# Recognizing a charged loop and its neighbouring helices on SdhE

A flexible, charged loop is an awkward thing to bind. Water already satisfies its polar groups, so a partner must replace that water with well-placed hydrogen bonds and opposite charges. The site considered here, on the FAD assembly factor SdhE from Guyparkeria, sets such a loop beside helices that mix oily and polar side chains.

Target sequence: MFEDERRARLRWRCRRGLRELDLLLGPFAERQLPVLAPDELDTLDRLLTAADQDLQSWFLGRERPSDDSLADLVERIRQQARSSE

Starting antibody Fv: VH: QVQLQQSGAELVKPGASVKLSCKASGYNFKNRNMQWVKQRPGQGLEWIGEINPYKGNTNYNQKFKGKATLTVDTSSSTAYMQLSSLTSEDSAVYYCANFGPSYTYWGQGTTLTVSS VL: DVVMTQTPLSLPVSLGDQASISCRSSQSVENEIFGDMLHWYLQKPGQSPKLLIYKVSNRASGVPDRFSGSGSGTDFTLKISRVEAEDLGVYFCSQDSKRPITFGGGTKLEIK

Backbone model:
């Protein structure tokens, strides 16, 4: 109910309209988002408020978010993309 | 407002070691890898390696393994590169830099002259 | 290592001319997610390099629209539509898809 609506909105926000971001966030939204715990959903919510330029920098591995929870989530998303070969 | 301020020119003898510094300001030092680049006079650029200031791990160009050692001091927001067993081939301008996805920031360069 | 080959080594021009610089890589510089990781830098005399174009065709902040990049795979081109005095210097291409990061040998843009 709450979580179903929240997950649906977060899935929608994972579509950024930029190819590199959609290639990373799309598979993550498909595979991982459905099983995230509430605190992990909170972290994803904060991540998705970032500007696309910040997301690009973080996912390329050239910049780290200052917040440790964001940094861990970014790394999880990056690793999941590599596993999807 | 990002600045990478490098240490001054060095004149050293063959066989010695030198430690070059790069002090960062205007961003969170732990959040960006520090790159090091060599430029010989009138020539191209060679990537030496990079260091992650948060974890301290490094990635070296194989050509510079054993020559260069990258370290950081996060309390002073300063990256260091030590060059050992200096020869005339090490005479160059050395840059520190951040390589972002759509931006780069470079230090002003440090000139190293190895002369007997 | 990915070898980056630039031509020409020297490019004499008159102000207002169009200039074109070629960069060829010995291997693909494509990243599966981020695309071709091919970048262009300008180094003016006595200065550090400055990013002009990232990922083939994207102008860095503050770079005039007379600079354009194109290409794919292993063959890339930087064009300057009307050369101005501030454009003089040495141009480098670079790839950072694979480690080590590698640079082209440079093209000196200079007045005839």
């Amino acid at each position: 109910m709450f979580e179903d609506e929240r997950r649906a909105r977060l899935r929608w926000r994972c579509r950024r309209g930029l190819r590199e971001l959609d290639l990373l966030l799309g598979p993550f939204a498909e595979r991982q988002l459905p099983v995230l715990a509430p605190d992990e959903l909170d972290t994803l919510d904060r991540l998705l408020t970032a500007a696309d330029q910040d997301l690009q920098s973080w996912f390329l591995g050239r910049e780290r978010p200052s917040d440790d929870s964001l940094a861990d989530l970014v790394e999880r998303i990056r690793q999941q993309a590599r596993s999807s070969e | 407002q990002v600045q990478l301020q490098q240490s001054g020119a060095e004149l050293v003898k063959p066989g010695a070691s030198v430690k070059l510094s790069c002090k960062a300001s205007g961003y969170n030092f732990k959040n960006r890898n520090m790159q090091w680049v060599k430029q010989r006079p009138g020539q191209g650029l060679e990537w030496i390696g990079e260091i992650n200031p948060y974890k301290g791990n490094t990635n070296y160009n194989q050509k510079f393994k054993g020559k260069a050692t990258l370290t950081v001091d996060t309390s002073s927001s300063t990256a260091y590169m030590q060059l050992s067993s200096l020869t005339s081939e090490d005479s160059a301008v050395y840059y520190c830099a951040n390589f972002g996805p759509s931006y780069t920031y470079w230090g002003q360069g440090t000139t190293l002259t190895v002369s007997s | 290592d990915v070898v980056m080959t630039q031509t020409p080594l020297s490019l004499p021009v008159s102000l207002g001319d169009q200039a074109s610089i070629s960069c060829r890589s010995s291997q693909s510089v494509e990243n599966e997610i981020f695309g071709d990781m091919l970048h262009w830098y300008l180094q003016k005399p006595g200065q550090s390099p400055k990013l002009l174009i990232y990922k083939v065709s994207n102008r860095a902040s503050g770079v005039p629209d007379r600079f354009s990049g194109s290409g794919s795979g292993t063959d890339f081109t930087l064009k300057i539509s009307r050369v101005e005095a501030e454009d003089l210097g040495v141009y480098f291409c670079s790839q950072d898809s694979k480690r080590p990061i590698t640079f082209g040998g440079g093209t000196k843009l200079e007045i005839k």

Residues are numbered sequentially along each chain, not by an antibody convention. Every structure and effect described here comes from a computed prediction of the interface, not from measurement.

Initially, the heavy chain follows the target loop from R62 to S66, while light-chain I33 and F34 meet the helices around target E20, L24 and L60. Each trial alters the running best, which at first is the starting design.

## The loop and the adjoining helix

Trial 1 combines heavy-chain N31D/Y54L with light-chain I33M and is flagged for a large predicted loss of affinity. No reliable placement emerges for the variant. Originally, N31 hydrogen-bonds to target S66 and the R64 backbone, Y54 lies against target R64, and I33 against target E20 and L24. With all these positions disturbed, the cause cannot be singled out.

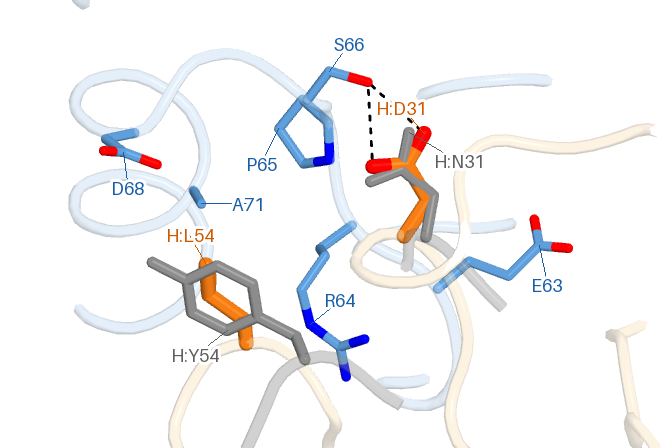
Heavy-chain N31D/Y54L near target R64, S66 and D68, with old side chains gray, new ones orange and target residues blue. In every panel, a dashed line is a polar contact in that particular model; the text follows the consensus of the predictions, so the two can differ.

In trial 2, heavy-chain N28L/G100P/P101K, predicted binding goes down. K101 gains a salt bridge to target E20 and still meets Q56 and L60, but loses proline's packing against S57. L28 cannot keep asparagine's hydrogen bond to target S66, and P100 only grazes the target. The new charge pair evidently does not offset the other changes.

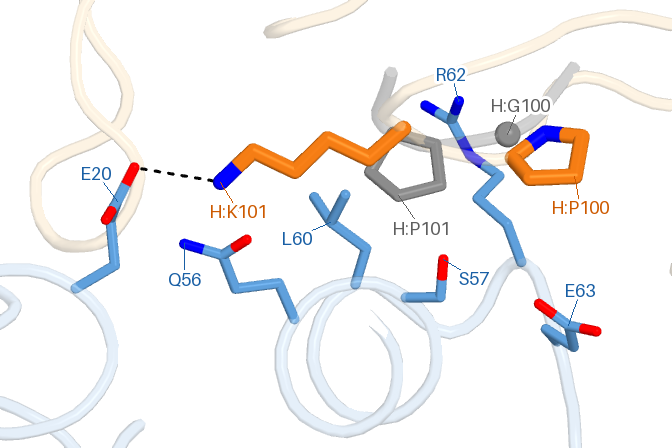
Heavy-chain G100P/P101K with target E20, Q56, S57 and L60.

Trial 3, heavy-chain P101Y/Y103F with light-chain F34G, yields a binder predicted to grip about as firmly as the running best. Y101 retains proline's contacts and adds hydrogen bonds to target E20 and Q56. However, F103 lacks the hydroxyl that bonded to target E63, and G34 gives up the ring that covered target E20, F59 and L60. Gains and losses may cancel, and the starting design stays.

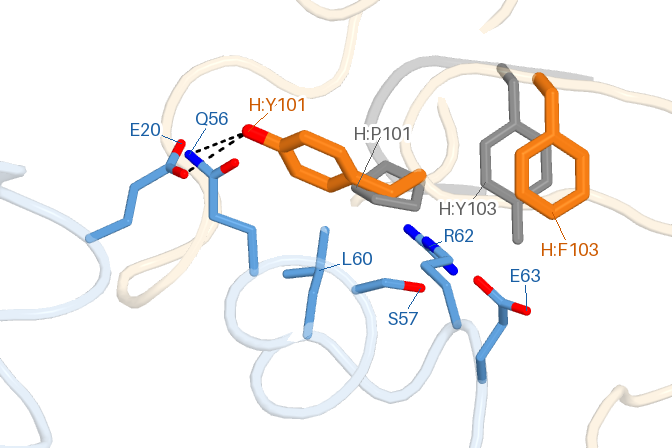
Heavy-chain P101Y/Y103F with target E20, Q56, L60 and E63.

## Around target E63

With heavy-chain R32H/F99L/P101N, trial 4 is expected to bind far less tightly. The model cannot settle on a complex. R32 had formed a salt bridge with target E63, which a shorter, mostly neutral histidine is unlikely to reproduce. F99's backbone bond to target R62 and P101's helix contacts are also at stake.

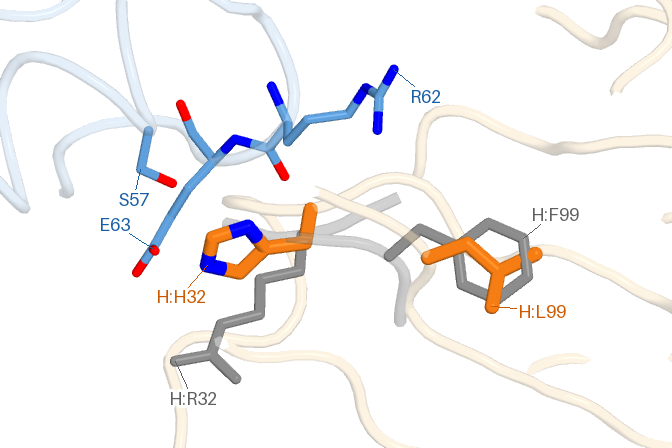
Heavy-chain R32H/F99L laid onto the earlier pose, beside target S57, R62 and E63.

In trial 5, heavy-chain R32G/G100R sharply reduces predicted binding, leaving the orientation uncertain. Glycine removes the charged partner of target E63. Position 100, formerly just brushing target R62, receives a bulky cation that could crowd or repel it.

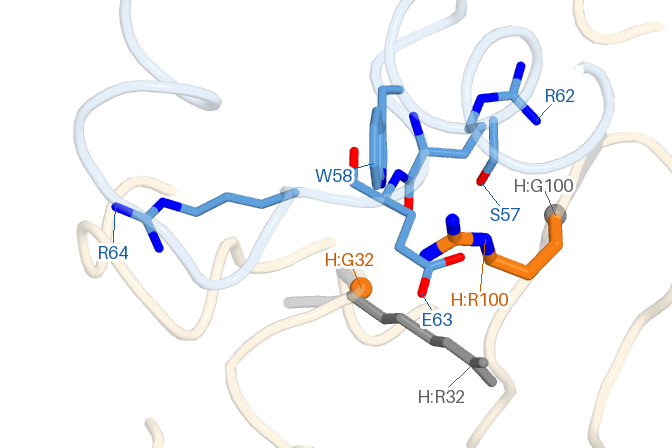
Heavy-chain R32G/G100R superimposed on the earlier pose, with target R62, E63 and R64.

Trial 6, heavy-chain R32K/Y103N with light-chain F34L, raises a flag for a large predicted affinity loss. No dependable structure results. Lysine keeps the charge but lacks arginine's flat, forked hydrogen-bonding group, and asparagine reaches less far than tyrosine. Both partners of target E63 thus change while the light-chain ring over target L60 disappears.

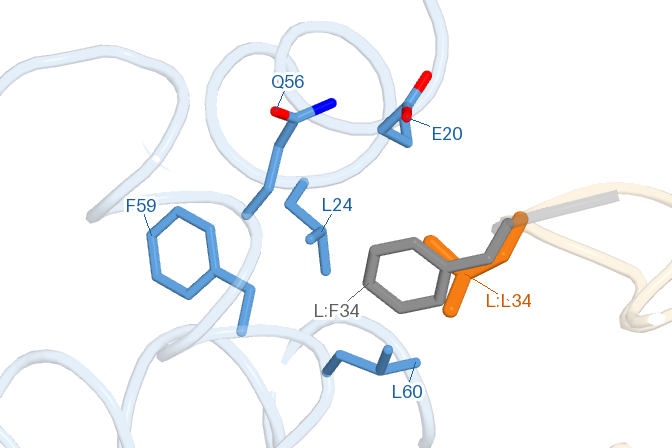
Light-chain F34L laid onto the earlier pose, near target E20, F59 and L60.

## The arginines of the target loop

For trial 7, heavy-chain Y54T with light-chain I33V/D96N, computed binding goes down. The antibody adopts a different pose. N96 keeps a backbone hydrogen bond to target R62 but, being neutral, loses the salt bridge. T54 leaves target R64, and V33 trades target R19 and E20 for R78 while staying on L24. Weaker hold on both loop arginines may allow the shift.

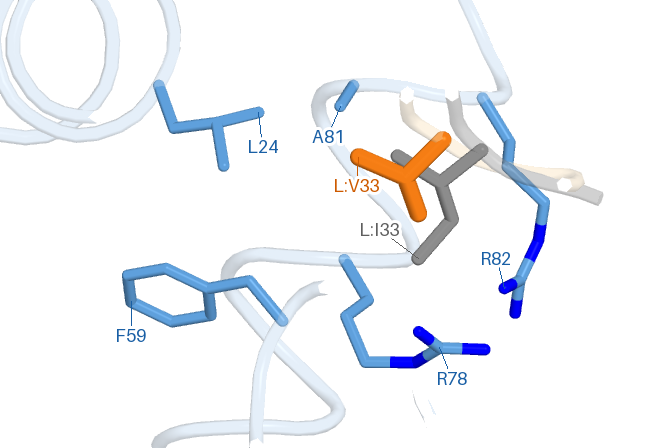
Light-chain I33V near target L24 and R78, with the old binder laid onto the new pose.

Trial 8, heavy-chain Y54W/F99M with light-chain D96R, gives a binder predicted to grip far less firmly. Its placement is unresolved. Reversing the charge at 96 would set arginine against target R62, which already has light-chain R99 nearby. Repulsion is plausible, though the larger ring beside target R64 or the methionine could contribute.

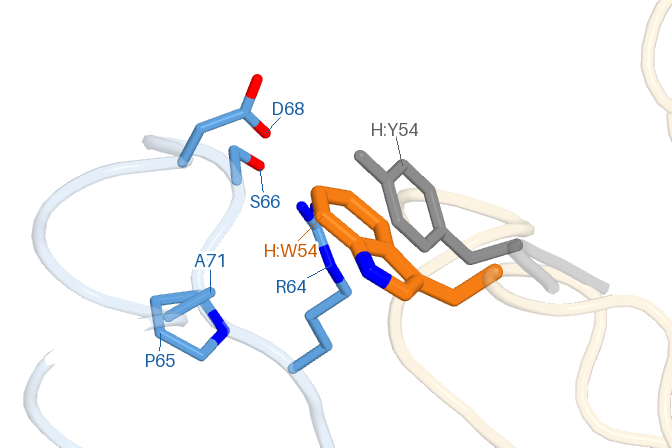
Heavy-chain Y54W superimposed on the earlier pose, with target R64, S66 and D68.

With heavy-chain K30R/N31R/Y54F, trial 9 appears in the model to bind about as tightly. R30 gains a salt bridge to target D68, and R31 keeps the backbone pairing with target R64 but loses the hydrogen bond to S66. F54 still lies against R64, suggesting that the ring matters more than its hydroxyl here. Heavy-chain R32 loses its packing against target E63, and the substitutions are not kept.

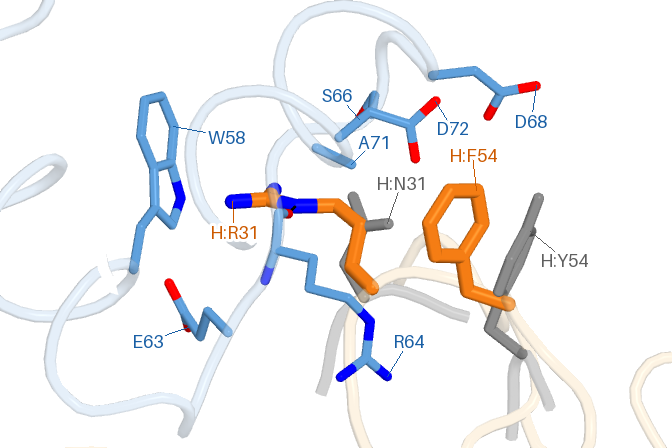
Heavy-chain N31R/Y54F with target R64, S66, D68 and A71.

## The hydrophobic patch and nearby charge pairs

In trial 10, heavy-chain N33Q with light-chain F34L reduces predicted binding. Q33 pairs its backbone with target R62, which asparagine only skimmed. L34, however, retains only target L60 from the surface that phenylalanine covered, and heavy-chain N28 loses its bond to target S66. Since trial 6 shares F34L and fares much worse, its other substitutions probably add to the damage.

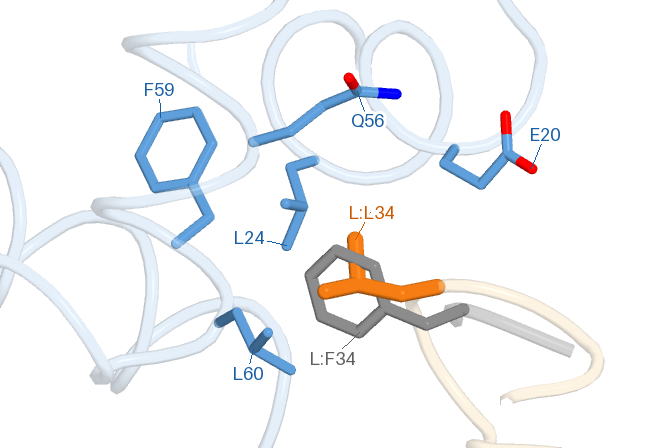
Light-chain F34L with target E20, F59 and L60.

Trial 11, heavy-chain R32E with light-chain D96F, is flagged for a steep predicted fall in affinity. The model finds no convincing arrangement. Glutamate would face the like charge of target E63, and phenylalanine offers target R62 no countercharge, so both loop salt bridges are forfeited.

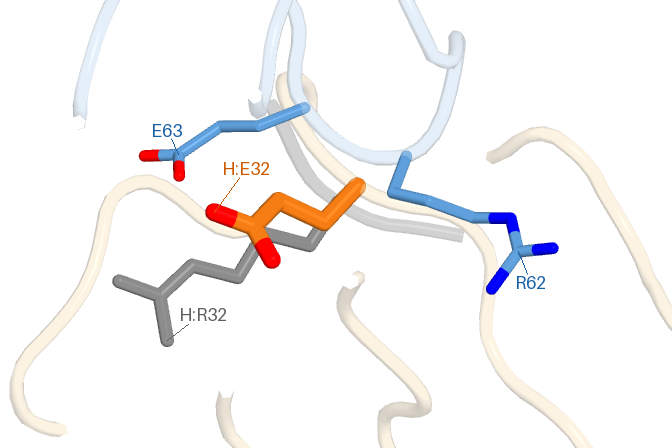
Heavy-chain R32E laid onto the earlier pose, beside target R62 and E63.

In trial 12, heavy-chain Y54F with light-chain I33R/D96E, predicted binding stays about level. E96 preserves the salt bridge to target R62, and F54 again rests against target R64. R33 loses the backbone bond to target R19 but lies along L23 and L24, presumably using its hydrocarbon stem. Retaining the acid and the ring may explain the tolerance, but the running best is unchanged.

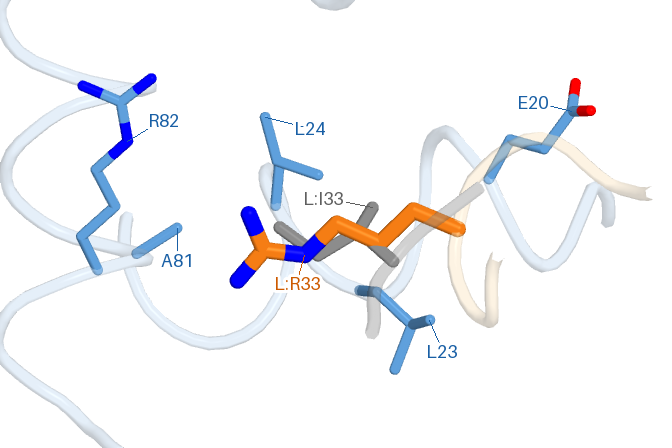
Light-chain I33R with target E20, L23 and L24.

Trial 13, heavy-chain R32Y/G100P with light-chain F34W, produces a binder expected to grip much less firmly. No trustworthy complex is predicted. Tyrosine cannot supply the charge that met target E63, proline restricts the CDR-H3 backbone, and tryptophan may overfill the space beside target F59 and L60.

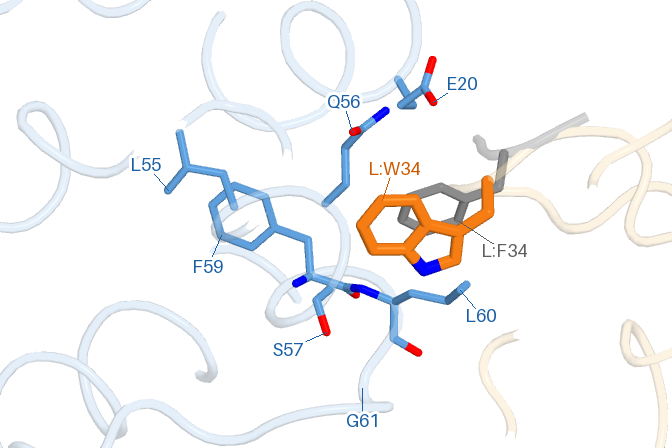
Light-chain F34W superimposed on the earlier pose, with target E20, F59 and L60.

## The heavy-chain rim

With heavy-chain N28T/K30T/P53I, trial 14 is predicted to bind more tightly and becomes the running best. Direct contacts do not explain this. T28 loses the hydrogen bond to target S66, T30 remains as marginal to target R64 as lysine was, and position 53 has no steady contact before or after. Heavy-chain N33 gains a bond to the target G61 backbone, so the antibody's loops may sit differently.

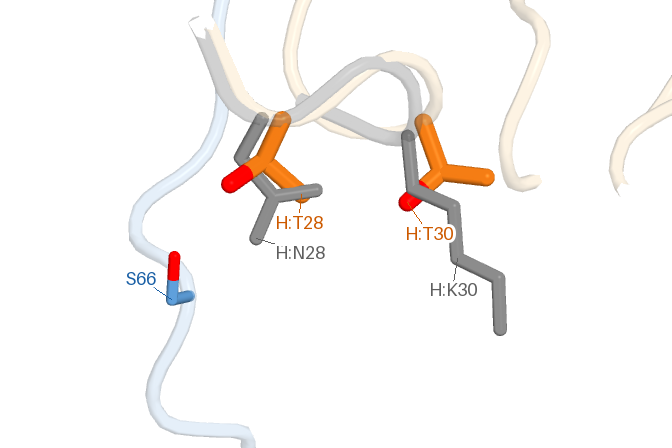
Heavy-chain N28T/K30T near target S66.

In trial 15, heavy-chain N33H/F99Y/Y103Q greatly reduces predicted binding, and the docking becomes uncertain. In the running best, N33 fits against target G61 and R62, where a histidine ring might be cramped. Y99 adds a hydroxyl at a position that only skims R62, and Q103 may fall short of tyrosine's bond to target E63.

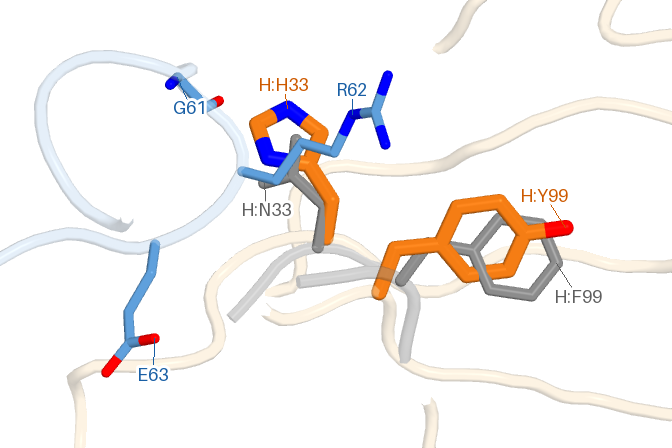
Heavy-chain N33H/F99Y laid onto the earlier pose, with target G61, R62 and E63.

## CDR-H3 against the helices

Trial 16, heavy-chain I53P/P101Y, is flagged for a predicted affinity gain and becomes the running best. Position 53 returns to proline, still without steady contact, while both threonines remain. Y101 covers target Q56, S57 and L60 as proline did and adds hydrogen bonds to E20 and Q56, a good match for this partly oily, partly polar surface. Heavy-chain Y54 also gains a bond to target D68, although heavy-chain N33 loses its bond to target G61. Tyrosine is the likely contributor, but it is not tested alone.

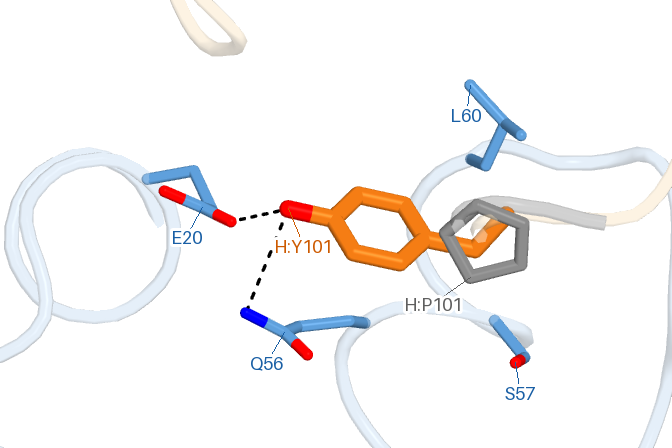
Heavy-chain P101Y with target E20, Q56, S57 and L60.

For trial 17, heavy-chain Y101A with light-chain F34Q/G35T, modelled binding goes down. A101 keeps only the contact with target S57. Q34 abandons target F59 and L60 to hydrogen-bond with R19, and T35 bonds to target E20. These polar gains apparently cannot replace the rings that covered L60.

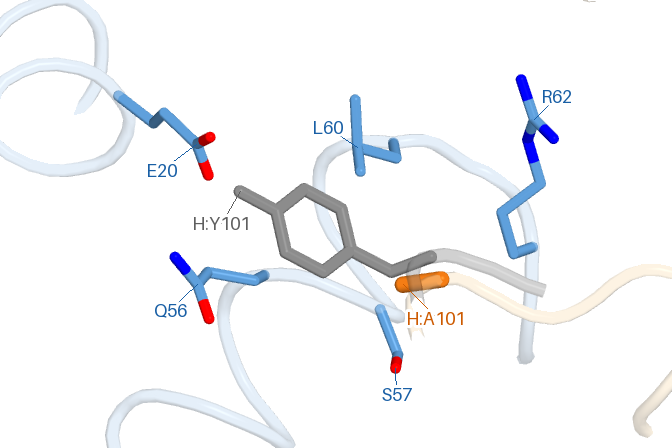
Heavy-chain Y101A with target E20, Q56, S57 and L60.

Trial 18, heavy-chain Y54K/Y101Q, yields a binder predicted to grip far less firmly than the running best. Its position on the target is unclear. Lysine would put a positive charge where a ring lay against target R64, and glutamine, though able to hydrogen-bond, lacks tyrosine's broad face for target L60.

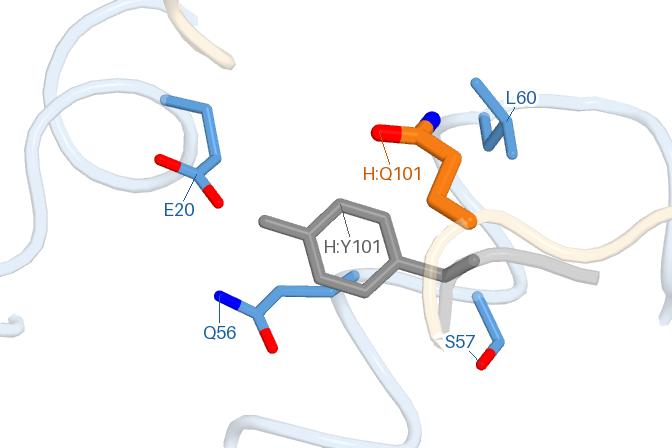
Heavy-chain Y101Q superimposed on the earlier pose, with target E20, Q56 and L60.

## What the target asks of a binder

The best design overall comes from trial 16. It carries heavy-chain N28T/K30T/P101Y relative to the start, with a confidently modelled interface and much stronger predicted binding.

Final sequence: VH: QVQLQQSGAELVKPGASVKLSCKASGYTFTNRNMQWVKQRPGQGLEWIGEINPYKGNTNYNQKFKGKATLTVDTSSSTAYMQLSSLTSEDSAVYYCANFGYSYTYWGQGTTLTVSS VL: DVVMTQTPLSLPVSLGDQASISCRSSQSVENEIFGDMLHWYLQKPGQSPKLLIYKVSNRASGVPDRFSGSGSGTDFTLKISRVEAEDLGVYFCSQDSKRPITFGGGTKLEIK

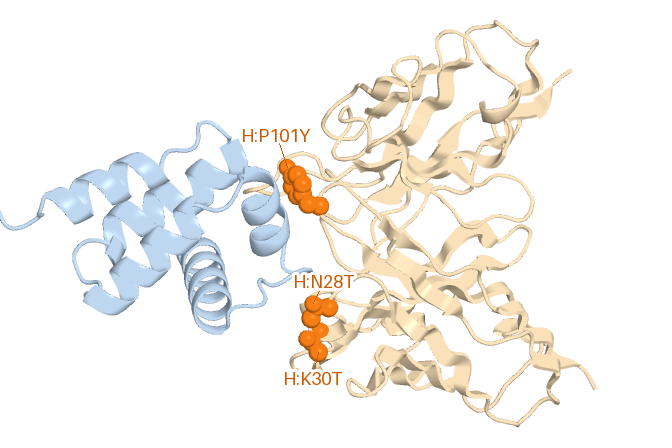
The final complex, with the target pale blue, the binder pale orange and side chains that differ from the start as orange spheres.

Along the target loop, the predictions favor an acid at light-chain 96 opposite R62, and heavy-chain R32 and Y103 beside E63. Every variant replacing R32 fares far worse, though none changes it alone, and the final model shows it making close contact without the original salt bridge. Heavy-chain N31 and N33 pair with the loop's backbone, and tyrosine or phenylalanine at heavy-chain 54 suits target R64.

On the helices, the predictions favor heavy-chain Y101 and light-chain F34 over target L60, with the tyrosine and light-chain K55 engaging target E20. Light-chain I33 covers target L24. Threonines at heavy-chain 28 and 30 accompany a gain whose cause is unclear.

The predictions disfavor removing or reversing the charges facing target R62 and E63, and generally disfavor trading the aromatic rings for small or polar side chains, even when a new hydrogen bond appears. Because substitutions are always tested in groups, these preferences remain inferences.